Changes to a nanobody modelled against pseudoazurin

Target, pseudoazurin from Alphaproteobacteria: MPNRGEAGVMVFEPAFIEAAPGNTLRFIATDRGHNAQGIEGMLPEGAAAFISRPGDDFELTVTKEGIYGVKCTPHFAMGMVALIQVGAADNLDAALDVKHRGKAAGVFENLFAQVRQ

Starting nanobody, numbered sequentially along the chain: QVQLQESGGGLVQPGGSLRLSCAASGRIGSIIRASWFRQAPGKEREFVAVARKSDGWTFYADSVQGRFTVSRDDAKNTVYLQMNSLKPEDTAVYYCAIYLGNRGGRVELYWGQGTQVTVSA

This is the structural model for those sequences.
Amino acid sequence: MPNRGEAGVMVFEPAFIEAAPGNTLRFIATDRGHNAQGIEGMLPEGAAAFISRPGDDFELTVTKEGIYGVKCTPHFAMGMVALIQVGAADNLDAALDVKHRGKAAGVFENLFAQVRQ
Amino acid sequence: QVQLQESGGGLVQPGGSLRLSCAASGRIGSIIRASWFRQAPGKEREFVAVARKSDGWTFYADSVQGRFTVSRDDAKNTVYLQMNSLKPEDTAVYYCAIYLGNRGGRVELYWGQGTQVTVSA
Repeated sequence: MPNRGEAGVMVFEPAFIEAAPGNTLRFIATDRGHNAQGIEGMLPEGAAAFISRPGDDFELTVTKEGIYGVKCTPHFAMGMVALIQVGAADNLDAALDVKHRGKAAGVFENLFAQVRQ
Repeated sequence: QVQLQESGGGLVQPGGSLRLSCAASGRIGSIIRASWFRQAPGKEREFVAVARKSDGWTFYADSVQGRFTVSRDDAKNTVYLQMNSLKPEDTAVYYCAIYLGNRGGRVELYWGQGTQVTVSA
């Protein structure tokens, strides 16, 4: 089943998304100030970087297995982040080594705790 | 199989201290990352503290920064949470979670069963 993410004011909902390779995730911008950006170091090997324009709906087709860390660029420090698990979390060690500041670090700890075996 | 056993919870007065322990048993290998979470009645589980093995990085939720300290004893496969200057708002069930790595294509993330901490006047 393809999972869908929806970016709301100050939060992604749901913030944790499980998907399969080939699924398309849709990020719905409910406010013109929000976007979805892949976090450097928190994308599977071979996955393309991405950044949507603020206010635009965005579709991401996830083809590589692993953990995708997603942020809202201007609201990252306030903890507006999401985590997508696509199949096996092969890059989890690398994703866990990325350092975050502010509220994002705590939000990601809650999301990492949801990663499936 | 890996099992976690939390201990050290209890009832304390505001301003008091407790030390929680999380002992891991089974085929542990190396604890790459250890975290503490807590869940108060009717609320979602929330992050408290994390310790990473690779560089010794620790990080704390704003609500506990300066009062709680996470530490680890790798020889005993045990993780600790020292809780000082406790407040009624710290009342919750505390859980440890340990990450042992991605071994054999499996994410090895384990949770303890929780230990109750109650802070009341």

Nothing was measured in the laboratory; the structures and the effect of each change were all computed predictions.

1. I32Y greatly increased predicted affinity and became the baseline. In CDR1, Ile32 had only grazed target Asp93, whereas the larger tyrosine packed against it, displacing binder Tyr99 from that contact. CDR2 also gained contacts with target Val98 and Gly102, so the benefit may have extended beyond the ring itself.

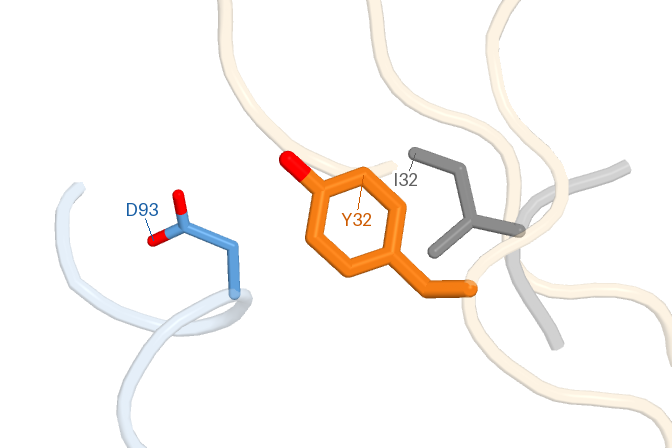
I32Y beside target Asp93, with the old side chain gray, the new one orange and target residues blue. These views use one predicted model apiece and draw its polar contacts as dashes; the text follows the consensus of the predictions, so the two can differ.

2. Y32W/S35D/Y99L was expected to hurt badly. The mutant could not be placed reliably on the target, so its contacts were unknown. Binder Ser35 had hydrogen-bonded to target Glu109, and an aspartate there would plausibly be repelled, although the changes were not separated.

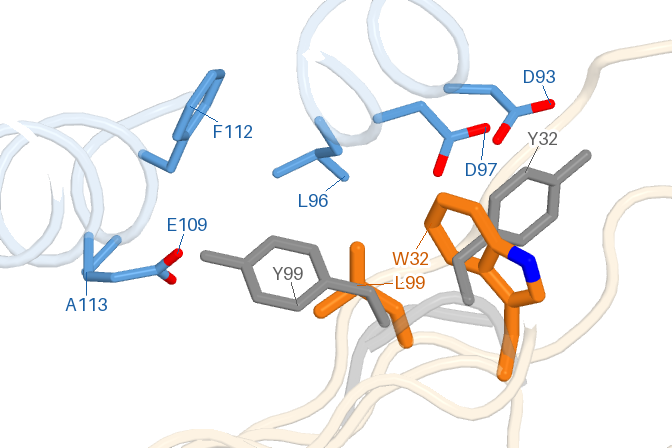
Y99L and Y32W with target Asp93, Leu96, Asp97 and Phe112.

3. With V50P/Y99F/L109A, predicted affinity fell steeply. In CDR3, Phe99 kept target Leu96 and reached Phe112 and Ala113, but Ala109 lost the leucine's packing on Ala113. Pro50 still contacted target Glu109, though proline may have distorted the CDR2 strand, as nearby binder residues lost contact with target Val98, Gly102 and Ala105.

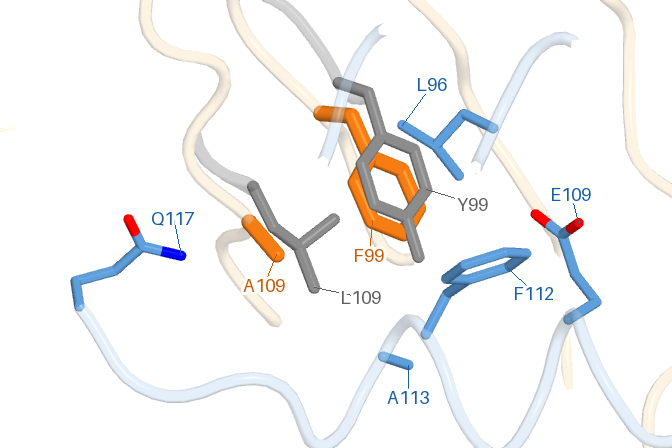
Y99F and L109A with target Leu96, Phe112, Ala113 and Gln117.

4. V50L/S54K/R106N was expected to help and was carried forward. In CDR2, Leu50 preserved packing on target Glu109, and Lys54 replaced a hydrogen bond to target Asp97 with a salt bridge. Asn106 in CDR3 made only glancing contact, while binder Tyr32 gained hydrogen bonds to target Asp97 and the Asp93 backbone. Charge pairing was a plausible contributor, but no change was isolated.

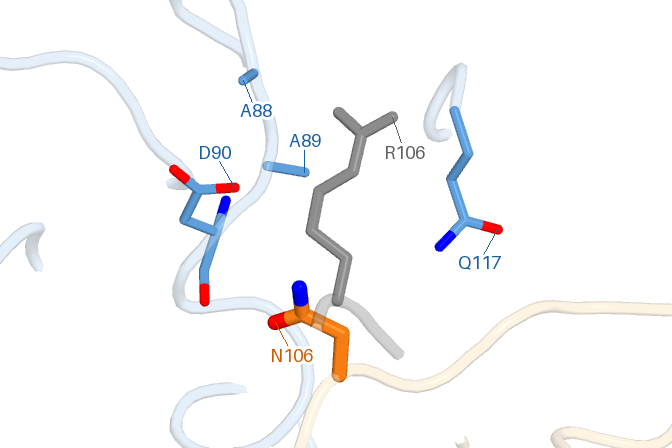
R106N near target Ala89, Asp90 and Gln117.

5. V107L left predicted affinity about the same and was not retained. This CDR3 residue lost its packing on target Leu92 but kept Asp93 and a backbone hydrogen bond to Gln117, which does not require a particular side chain.

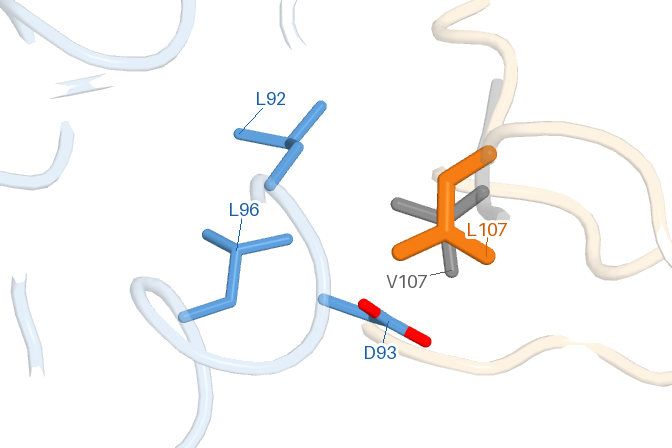
V107L with target Leu92, Asp93 and Leu96.

6. R33M/V107L/E108V brought a large decrease in predicted affinity. In CDR1, methionine still packed on target Leu96 but lacked the arginine's hydrogen bond to that backbone and its salt bridge with Glu109. Since V107L alone had been neutral and binder position 108 only brushed target Gln117 before and after, R33M was the likeliest cause.

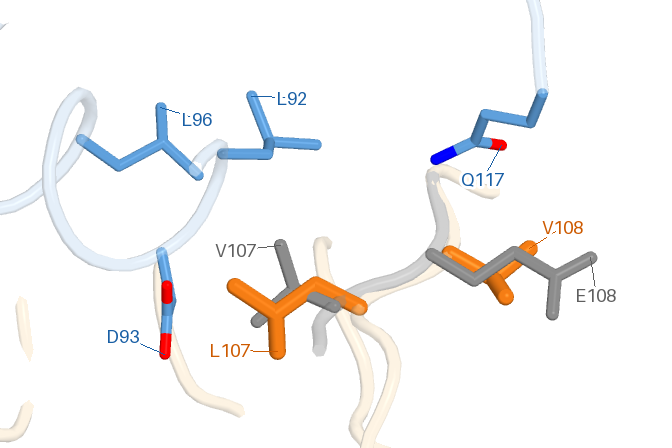
V107L and E108V with target Leu92, Asp93, Leu96 and Gln117.

7. R33M alone was expected to hurt severely. Packing on target Leu96 again survived while the polar contacts disappeared, and binder Ser35 no longer packed on target Glu109. A long hydrophobic side chain apparently could not replace a charged group linking the target's two helices.

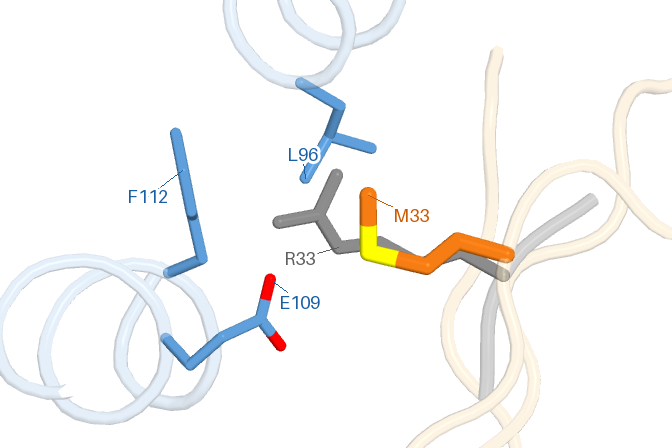
R33M with target Leu96, Glu109 and Phe112.

8. For Y32F/L50S/K54R, predicted affinity was essentially unchanged, and the baseline stood. Phe32 packed on target Asp93 and Leu96 without the tyrosine's hydrogen bonds, Ser50 scarcely reached target Glu109, and Arg54 maintained the salt bridge with target Asp97. The ring at binder position 32 may have mattered more than its hydroxyl, although gains and losses could have cancelled.

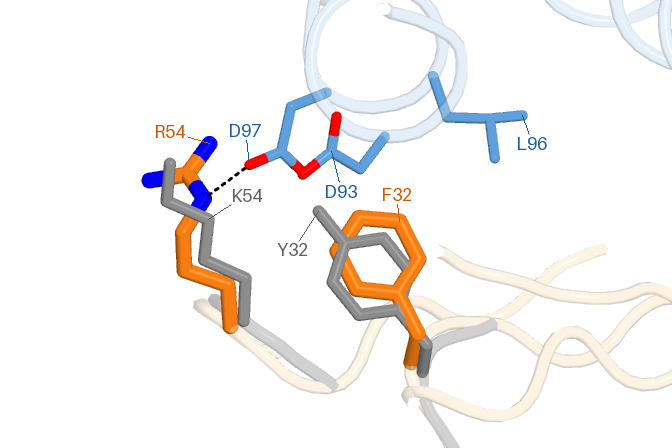
Y32F and K54R with target Asp93, Leu96 and Asp97.

9. Y32R/L109I decreased predicted affinity. Arg32 formed a salt bridge with target Asp93 but gave up the tyrosine's contacts with Leu96 and Asp97. In CDR3, the branched Ile109 lost firm packing on target Ala113 and the backbone hydrogen bond to Gln117. Either loss could have outweighed the new charge pair.

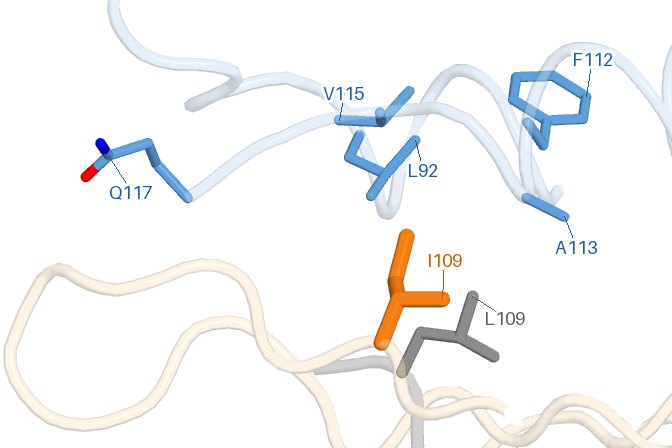
L109I with target Leu92, Phe112, Ala113, Val115 and Gln117.

10. R33G/G105N was expected to hurt greatly. No dependable binding arrangement emerged. Gly105 in CDR3 had been marginal to the interface, so removing the arginine that engaged target Leu96 and Glu109 was the more probable explanation.

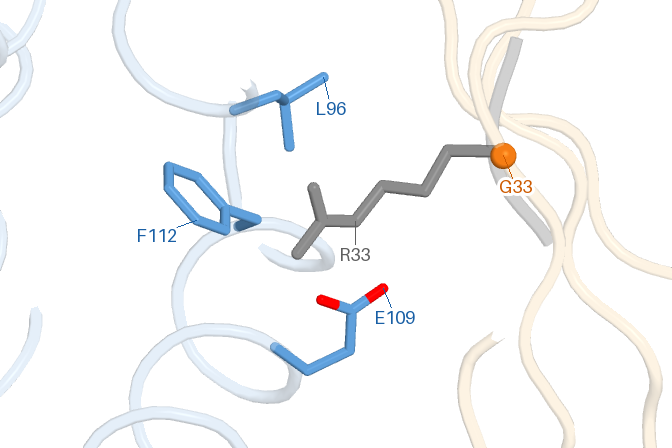
R33G with target Leu96, Glu109 and Phe112, the mutant overlaid on the baseline's pose.

11. Predicted affinity dropped sharply with R33A. Alanine made no persistent target contact, and binder Ser35 again lost its packing on target Glu109. Together with the methionine result, this suggested that the site needed both the reach and the charge of arginine.

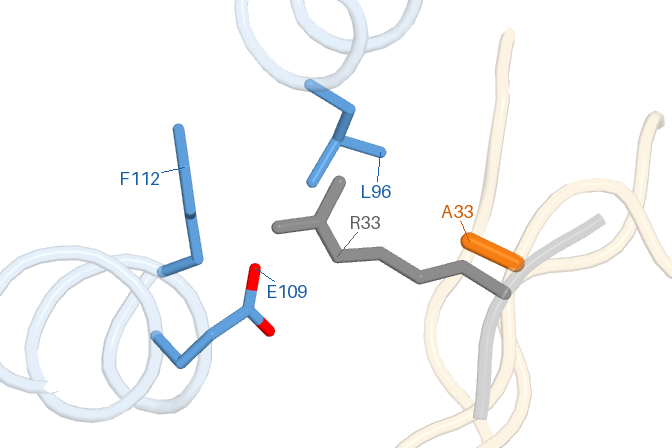
R33A with target Leu96, Glu109 and Phe112.

12. F59W/G101P increased predicted affinity and became the baseline. In CDR2, Trp59 kept the phenylalanine's packing on target Gly102 and Ala105, extended it to Arg101, and hydrogen-bonded to the Gly102 backbone, as an indole NH can. Binder Asp55 also paired with target Lys99. The tryptophan offered the more direct explanation, but Pro101, which had no stable target contact, might have stiffened CDR3.

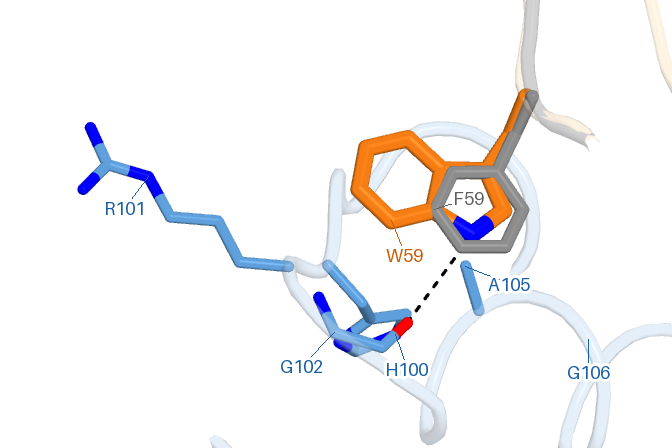
F59W with target Arg101, Gly102 and Ala105.

13. S35D/R52K was expected to hurt considerably. Asp35 replaced a hydrogen bond to target Glu109 with a close approach of negative charges. In CDR2, Lys52 lost the arginine's hydrogen bonds to the target Leu96 and Asp97 backbone. Both mutants containing S35D had fared poorly, consistent with repulsion, though neither isolated it.

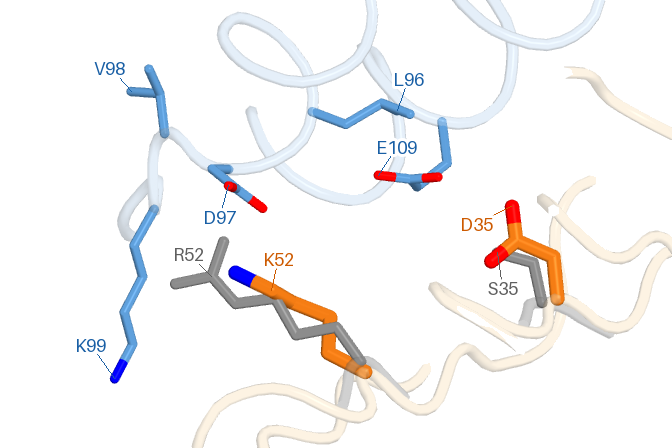
R52K and S35D with target Leu96, Asp97, Lys99 and Glu109.

14. Under Y32K/L50H/D55N, predicted affinity decreased. Lys32 traded the tyrosine's contacts for a salt bridge with target Asp93, and Asn55 lost the pairing with target Lys99. His50 hydrogen-bonded to target Glu109, but binder Ser35 lost its own bond there, and binder Arg33 turned from Glu109 toward Asp93 and Asp97. The new salt bridges apparently did not compensate for this rearrangement.

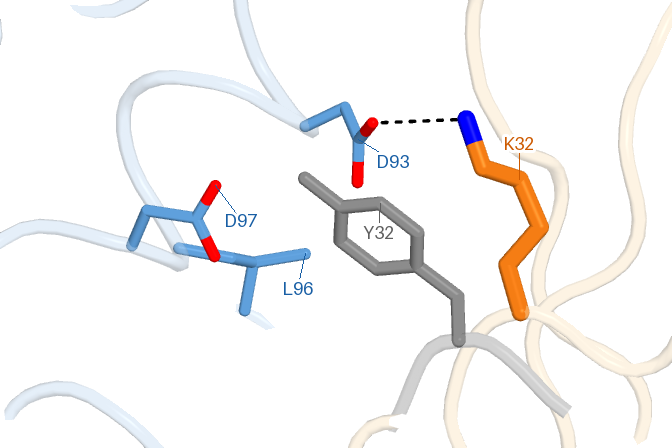
Y32K with target Asp93, Leu96 and Asp97.

15. R52S/G105S was expected to make little difference and was not kept. Ser52 lost the arginine's backbone hydrogen bonds to target Leu96 and Asp97, but also its unfavorable proximity to target Lys99. Ser105 gained a hydrogen bond to target Gln117 as binder Leu109 lost one. Arg52 thus appeared replaceable, pointing further toward S35D as the problem in mutant 13.

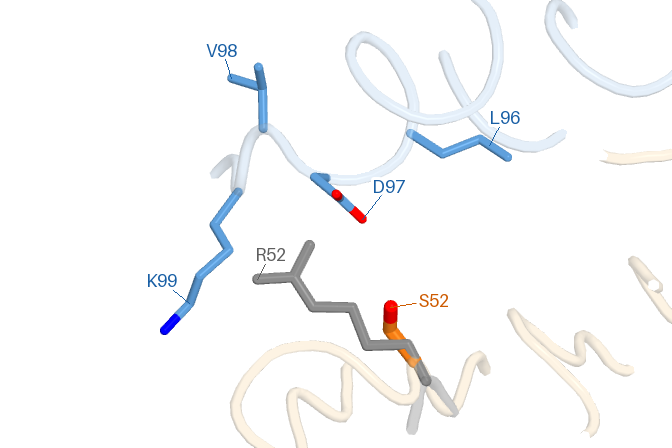
R52S with target Leu96, Asp97, Val98 and Lys99.

16. L50I/D55R was expected to hurt. Ile50 still packed on target Glu109, whereas Arg55 lost the salt bridge with target Lys99, and binder Arg52 lost contacts with Leu96 and Lys99. Reversing the charge beside a target lysine was the likelier cause, though it was not tested alone.

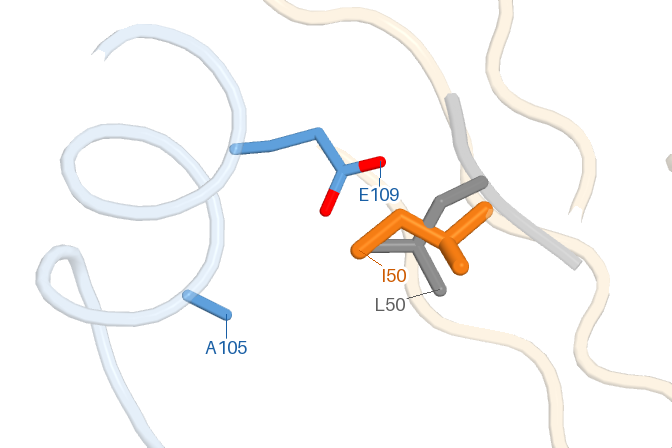
L50I with target Ala105 and Glu109.

The best design was mutant 12, which carried I32Y/V50L/S54K/F59W/G101P/R106N and had a confidently modelled interface and much higher predicted affinity than the starting nanobody.

Final sequence: QVQLQESGGGLVQPGGSLRLSCAASGRIGSIYRASWFRQAPGKEREFVALARKKDGWTWYADSVQGRFTVSRDDAKNTVYLQMNSLKPEDTAVYYCAIYLPNRGGNVELYWGQGTQVTVSA

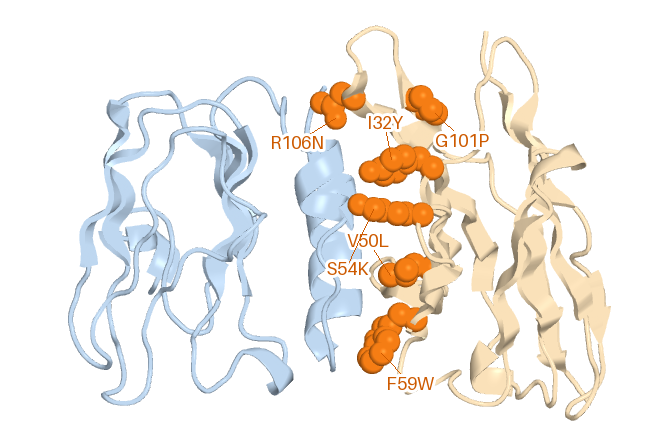
The final complex, with the target pale blue, the binder pale orange and side chains that differ from the start as orange spheres.

The predictions favored a binder spanning the target helices that bear Asp93, Leu96 and Asp97 on one side and Glu109 and Ala113 on the other. The clearest requirement was arginine at binder position 33, linking the Leu96 backbone to Glu109. Position 32 favored an aromatic ring against Asp93 and Leu96, with tyrosine the best supported, and neutral Ser35 suited Glu109.

Evidence from combined changes favored tryptophan at binder position 59 against target Arg101, Gly102 and Ala105, a positive residue at 54 for Asp97, aspartate at 55 for Lys99, and leucine at 109 on Ala113. Framework Phe37, Phe47 and Trp111 also packed on the helix bearing Glu109 but were never varied. Binder positions 50, 52 and 107 appeared more tolerant.

The predictions argued most strongly against replacing Arg33. Less directly, they disfavored an acid at binder position 35, proline at 50, loss of the acid at 55, alanine or isoleucine at 109, and exchanging the ring at 32 for a positive charge, even when that created a salt bridge.